Shaping a nanobody against plasmid maintenance system killer

A glutamine on a helix of plasmid maintenance system killer, a bacterial protein, offers a binder both a polar amide for hydrogen bonds and a short carbon stem to lean on. Here we compare variants of a nanobody modelled against the site around it. All structures and binding changes come from a computer model's assessment of each interface, and none is measured.

The target sequence: MIENFKDRRLKRLYERADRSKIQADLVDKVERILARLEQALVIEDMDLPGYRLHSLKGDLKGFWSVSISGNWRVIFRFENGKARDVEMIDYH

The starting nanobody: EVQLLESGGGEVQPGGSLRLSCAASGFTFSGTSMSWYRQAPGKQREWVSVISVLGFTDYAESVKGRFTISRDNAKNTLYLQMSSLRAEDTAVYYCARTFRGSDGRGSMSWGQGTLVTVKP

This is the structural model for those sequences.
Amino acid sequence: MIENFKDRRLKRLYERADRSKIQADLVDKVERILARLEQALVIEDMDLPGYRLHSLKGDLKGFWSVSISGNWRVIFRFENGKARDVEMIDYH
Amino acid sequence: EVQLLESGGGEVQPGGSLRLSCAASGFTFSGTSMSWYRQAPGKQREWVSVISVLGFTDYAESVKGRFTISRDNAKNTLYLQMSSLRAEDTAVYYCARTFRGSDGRGSMSWGQGTLVTVKP
Repeated sequence: MIENFKDRRLKRLYERADRSKIQADLVDKVERILARLEQALVIEDMDLPGYRLHSLKGDLKGFWSVSISGNWRVIFRFENGKARDVEMIDYH
Repeated sequence: EVQLLESGGGEVQPGGSLRLSCAASGFTFSGTSMSWYRQAPGKQREWVSVISVLGFTDYAESVKGRFTISRDNAKNTLYLQMSSLRAEDTAVYYCARTFRGSDGRGSMSWGQGTLVTVKP
């Protein structure tokens, strides 16, 4: 379940269905990822084909990553069935 | 008391269509993300589809393009429209929702299921 967003674009999309702040070619996949993340009870619930779920290291240690398209990722912290600090990044 | 009551299952020929319904009660349906799961004989229960509070949807690859999840918040009802059905879609279909239990952990509530049989 999603507890909070670090990214205002994702917050507007999730809370207001405001697609206008996200690139048109990315927004459909972002919506799908957020729909799944709302129901995730354990991190393995995000381990779907094409998501490329993995944990991040270095400055982003403590975050999980799923792929949107290209270098674009949704990243989030996940504990006790709660997704926190949900953010969309261009990660190369 | 939370109740999830699936209906609409039955026998169908390959290529056929069915619409499943799930009547929900005992929780705020409009504020809850909902999903469908299915379990074929001898197999583990698998995720089929999810619909968020605002209507964002996703599907398992095996059903994408053939199944459509929807919700009617005024009727507290979840739907799964199934088309182009195949023998491998034969399963018991379950309506599900997530909730936070008394220990603060996420949990899932399930209905009793409705059987869909696609004739070989």

Numbering runs sequentially along each chain, without an antibody scheme. The glutamine is target Gln39, met by binder Ser33 and Ser35 from CDR1, Val50 from CDR2 and Thr98 from CDR3, the three binding loops. Each variant is built from and compared with the current lead, initially the starting nanobody.

What does Arg100Leu do in CDR3?

Prediction: a large loss. Binder Arg100 rests against target Lys82, bringing positive charges together. Leucine removes that repulsion, yet the variant has no reliable placement on the target. A hydrophobic side chain may simply be a poor neighbour for the lysine.

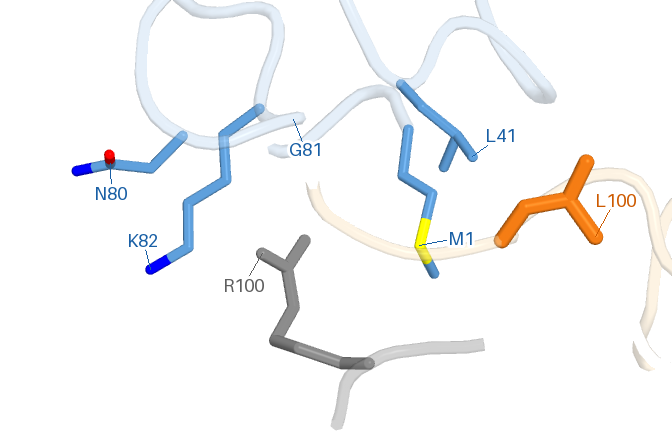
Arg100Leu overlaid on the earlier pose, with the old side chain gray, the new one orange, and target residues including Met1, Asn80 and Lys82 blue. In every panel, a dashed line is a polar contact in that particular model; the text follows the consensus of the predictions, so the two can differ.

How does Ser52Asp fare in CDR2?

Prediction: the loss is large. Binder Ser52 lies against target Ala35, whereas the aspartate variant cannot be positioned with confidence. A negative charge may be unwelcome beside a helix that also carries target Glu38.

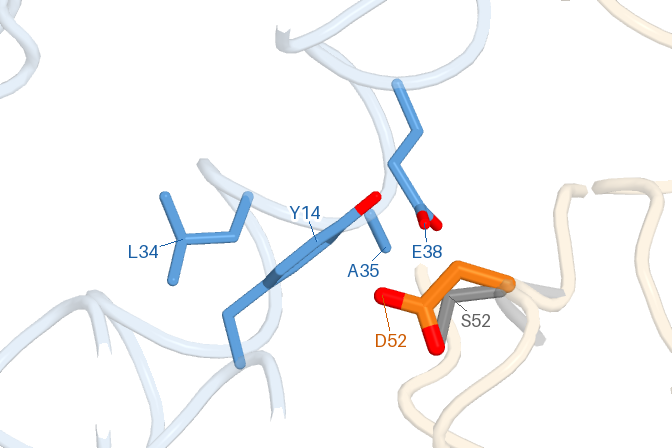
Ser52Asp overlaid on the earlier pose, near target Tyr14, Ala35 and Glu38.

What about adding a hydroxyl in CDR3, with Phe99Tyr?

Prediction: a gain, making this the current lead. Binder Phe99 has no consistent target contact, while tyrosine just grazes target Met1. Elsewhere, binder Ser33 stops resting on target Glu38. These small shifts do not clearly explain the gain.

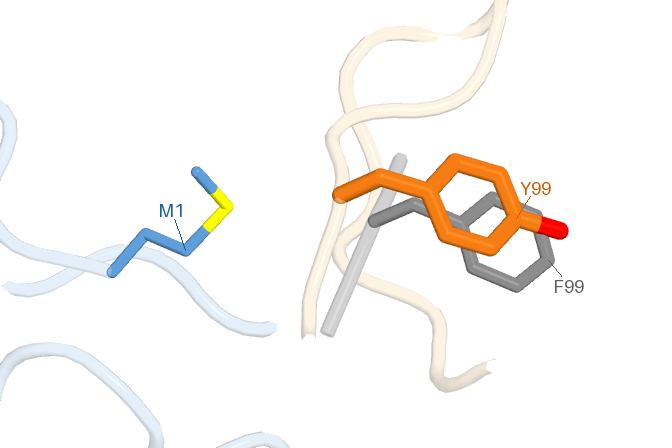
Phe99Tyr beside target Met1.

What happens when Ser33Ala removes a hydroxyl from CDR1?

Prediction: this one is a loss. Binder Ser33 sits against target Gln39 and forms a backbone hydrogen bond with it. Alanine keeps both interactions and adds the same kinds with target Glu38, so the contacts alone do not account for the result. Serine may better suit these polar surroundings.

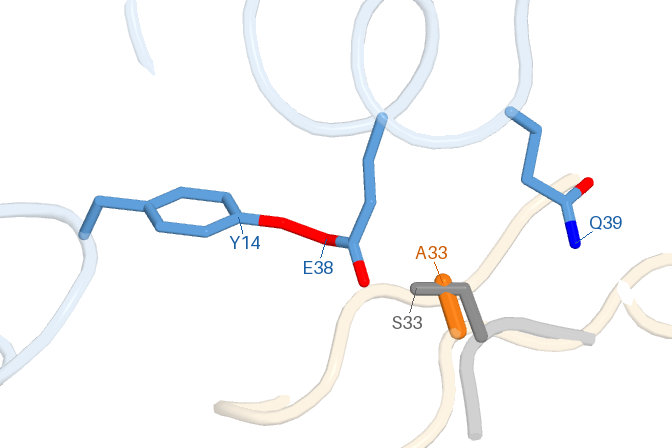
Ser33Ala with target Tyr14, Glu38 and Gln39.

How does the site respond to Leu54Phe in CDR2?

Prediction: with a large loss. Binder Leu54 nestles against target Glu15, Arg16 and Ala17, where a helix gives way to a loop. With phenylalanine, the modelled complex becomes uncertain. The ring is also hydrophobic, but perhaps too broad and rigid here.

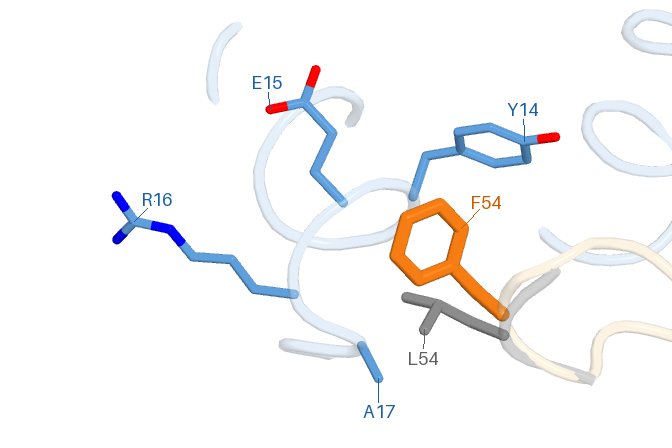
Leu54Phe overlaid on the earlier pose, beside target Glu15, Arg16 and Ala17.

Does Met34Ser in CDR1 make a difference?

Prediction: yes, a large loss. Binder Met34 only brushes target Gln39, yet serine leaves the nanobody without a dependable placement. This position usually points into an antibody domain's core, so methionine may support the loop from beneath.

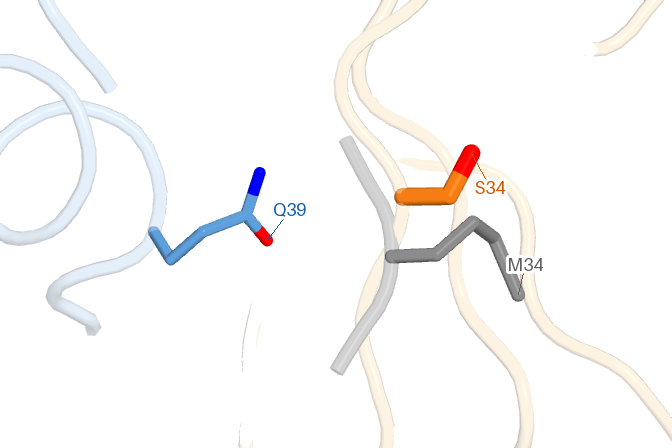
Met34Ser near target Gln39.

What follows from Gly106Arg in CDR3?

Prediction: a large loss follows. Binder Gly106 skims target Met1, Leu41, Asn80 and Gly81, and no convincing complex emerges with arginine. Glycine has no side chain and allows unusual backbone angles, either of which could let the loop approach closely.

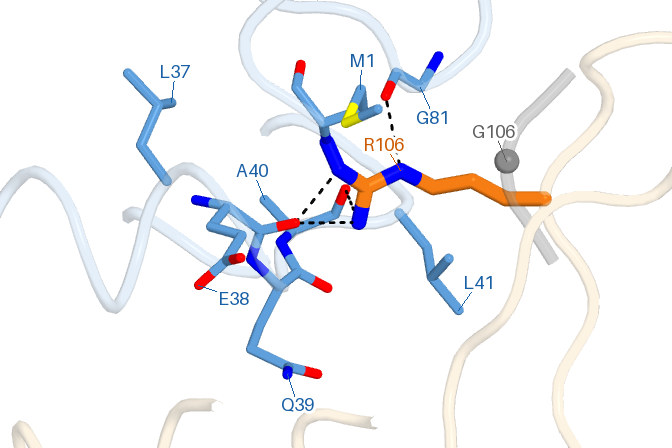
Gly106Arg among target residues including Met1, Gln39, Leu41 and Gly81.

Where does Ser33Leu take the design?

Prediction: to a large loss. Serine's packing and backbone hydrogen bond with target Gln39 give way to an uncertain arrangement. Together with the alanine result, this suggests that binder position 33 prefers a side chain both small and polar.

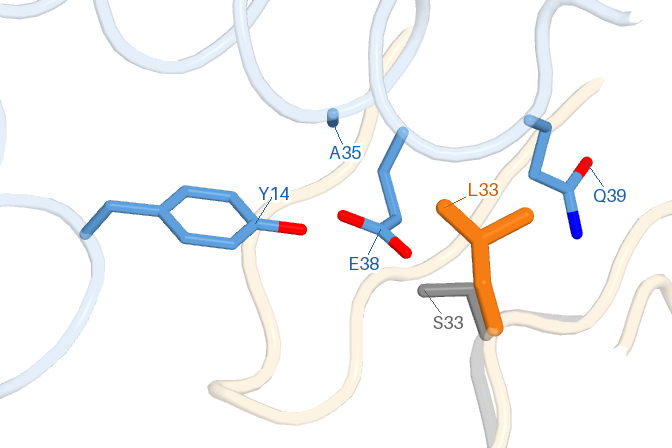
Ser33Leu overlaid on the earlier pose, near target Tyr14, Glu38 and Gln39.

What is the effect of Tyr99Gln?

Prediction: a large loss. Binder Tyr99 makes only glancing contact with target Met1, but with glutamine the whole placement becomes doubtful. Since phenylalanine and tyrosine both do better, an aromatic ring may help hold CDR3 in shape.

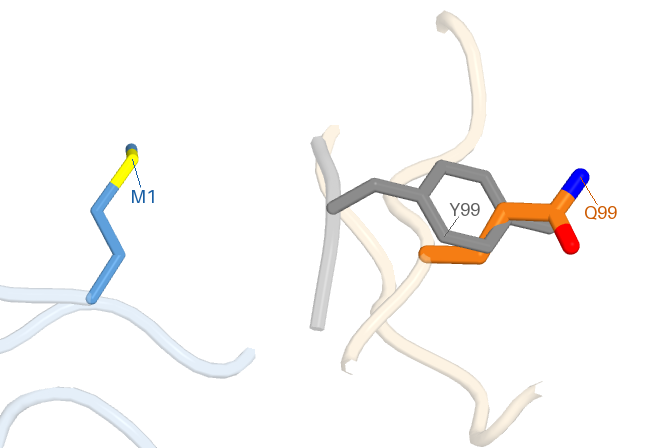
Tyr99Gln beside target Met1.

How does Phe56Ile, a hydrophobic swap in CDR2, compare?

Prediction: it brings a large loss. Binder Phe56 lies against target Leu13, Tyr14 and Glu31, spanning separate helical stretches. The isoleucine variant finds no reliable fit, possibly because a short, branched side chain cannot cover the same surface as a flat ring.

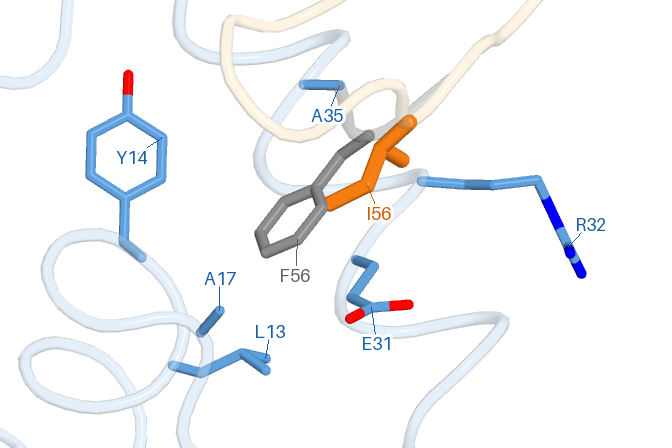
Phe56Ile with target residues including Leu13, Tyr14 and Glu31.

And Thr57Ile, next door in CDR2?

Prediction: a gain, and the substitution joins Phe99Tyr in the current lead. Threonine and isoleucine both make only faint contact with target Arg32 and Ala35, so the interface offers no clear explanation. Isoleucine keeps threonine's branching while dropping its hydroxyl, which might improve packing within the nanobody.

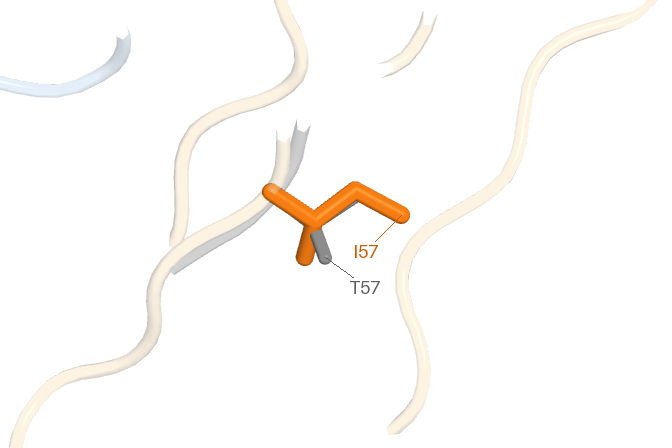
Thr57Ile, with no target residue near enough to be drawn.

What does Leu54Trp bring?

Prediction: a large loss. Leucine's fit against target Glu15, Arg16 and Ala17 is replaced by a complex too uncertain to interpret. Both aromatic substitutions at binder position 54 fare badly, which points to a limit on size or shape.

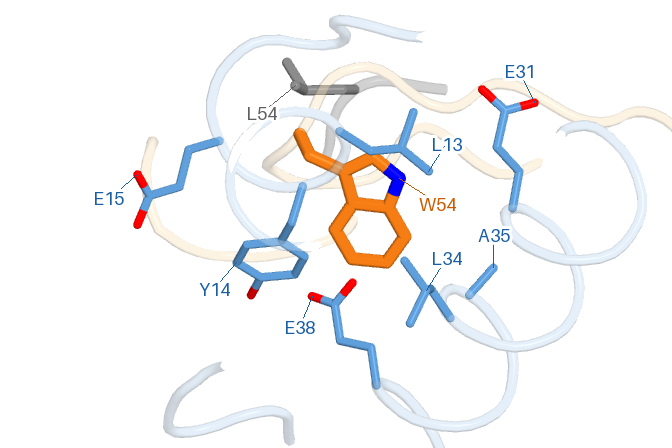
Leu54Trp with target residues including Tyr14, Glu15 and Glu31.

What if Arg100Glu reverses a charge in CDR3?

Prediction: the reversal is a gain, and it is carried into the current lead. Just before this substitution, binder Arg100 merely grazes target Met1. Glutamate settles against target Met1 and Lys82 and forms a salt bridge with the lysine. Given leucine's loss here, the benefit probably comes from supplying an opposite charge, beyond just removing the positive one.

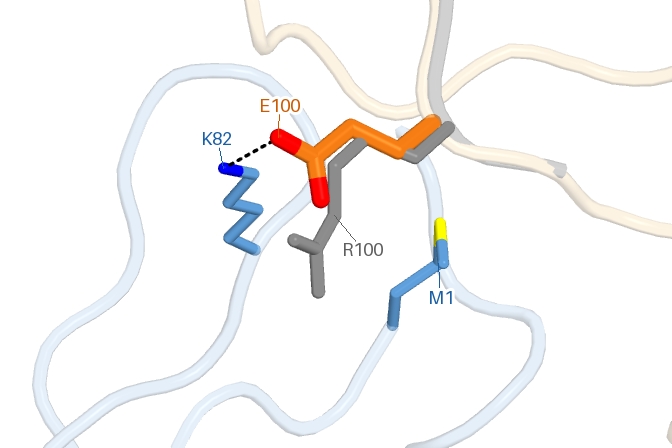
Arg100Glu with target Met1 and Lys82.

How does Phe56Met perform?

Prediction: the loss is large. Methionine still reaches target Tyr14 and Glu31 but gives up phenylalanine's contact with Leu13. Binder Ser52 and Thr98 also lose their packing against target Tyr14 and Met1, respectively, while binder Ser33 picks up target Glu38. A flexible chain seems to seat the nanobody differently from the ring.

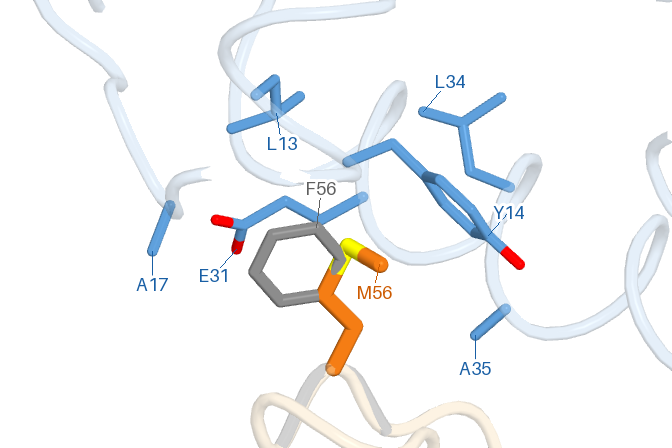
Phe56Met with target residues including Leu13, Tyr14 and Glu31.

What comes of a positive charge in CDR2, through Ser52Arg?

Prediction: a large loss. In the current lead, binder Ser52 rests against target Tyr14, and with arginine no trustworthy placement appears. Larger side chains of either charge lose here, suggesting that space is tight or that a charge is hard to bury.

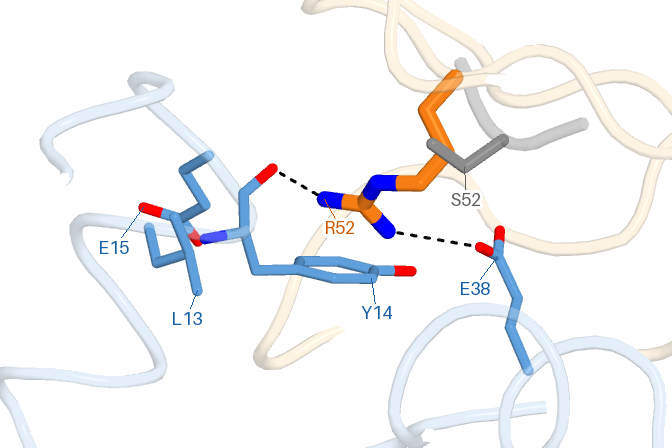
Ser52Arg near target Leu13, Tyr14, Glu15 and Glu38.

What does the extra hydroxyl of Phe56Tyr do?

Prediction: it produces a large loss. Tyrosine retains the ring that meets target Leu13, Tyr14 and Glu31, yet the variant's position on the target is unresolved. The hydroxyl may lack room or a hydrogen-bonding partner. Alongside isoleucine and methionine, this suggests a preference for a plain, nonpolar ring.

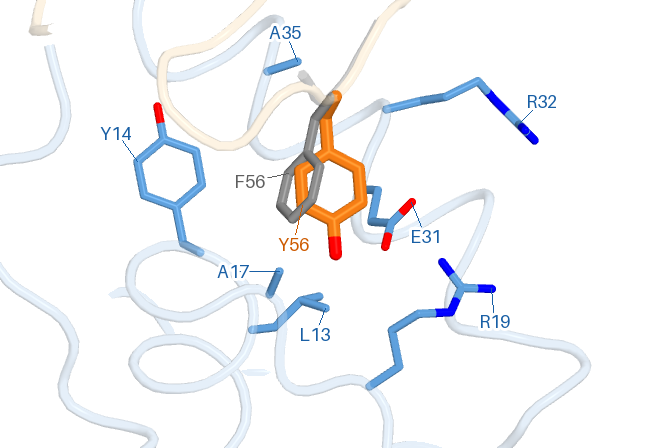
Phe56Tyr overlaid on the earlier pose, among target residues including Leu13, Tyr14 and Glu31.

How much does one added carbon matter in CDR2, with Val50Ile?

Prediction: enough for a large loss. Both side chains sit against target Ala35 and Gln39, but the surroundings shift. Binder Ser33 trades its backbone hydrogen bond with target Gln39 for a hydrogen bond with Glu38. Binder Trp47 and Ser52 lose their packing against target Leu48 and Tyr14, respectively. The added bulk may wedge the surfaces out of alignment.

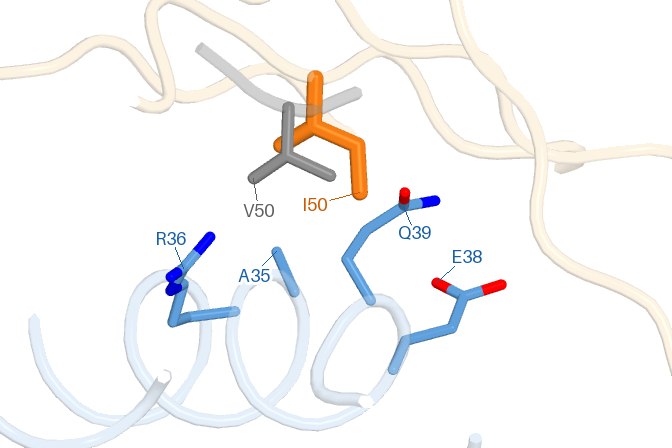
Val50Ile with target Ala35, Arg36, Glu38 and Gln39.

The best design overall is Phe99Tyr/Thr57Ile/Arg100Glu, a large predicted gain over the start, with a confidently modelled interface.

Its sequence: EVQLLESGGGEVQPGGSLRLSCAASGFTFSGTSMSWYRQAPGKQREWVSVISVLGFIDYAESVKGRFTISRDNAKNTLYLQMSSLRAEDTAVYYCARTYEGSDGRGSMSWGQGTLVTVKP

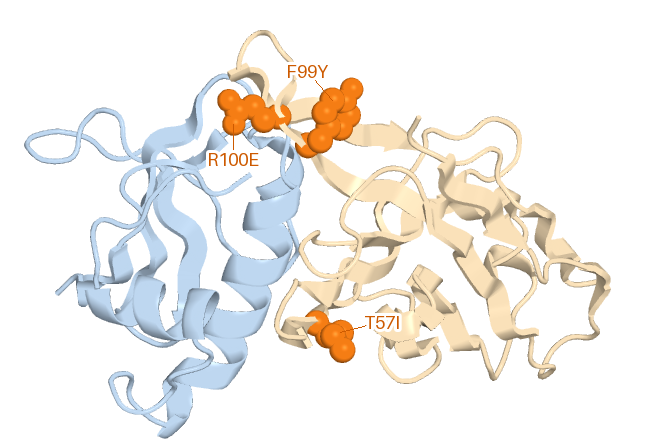
The whole final complex, with the target pale blue, the binder pale orange and the Phe99Tyr/Thr57Ile/Arg100Glu side chains as orange spheres.

Around target Gln39, the predictions favor compact binder residues: Ser33 and Ser35 for hydrogen bonds, Val50 and Thr98 for packing. Along target Leu13 to Ala17, they favor a small binder Ser52, an aliphatic Leu54 and the unadorned ring of Phe56. Other modelled contacts go untested by substitution, including binder Tyr37 and Trp47 with target Arg36, binder Asp58 with target Arg32 and Tyr51, and binder Met108 with target Leu41.

In CDR3, the predictions favor a negative charge at position 100, facing target Lys82, and glycine at 106, whose backbone hydrogen-bonds to that of target Asn80 in the final model. Binder Met34, Ile57 and Tyr99 are preferred despite little direct contact. The changes to avoid, on these predictions, are extra bulk at binder positions 33, 50, 52, 54 and 106, removal of the hydroxyl at 33 or addition of one at 56, leucine at 100, and loss of the ring at 56 or 99.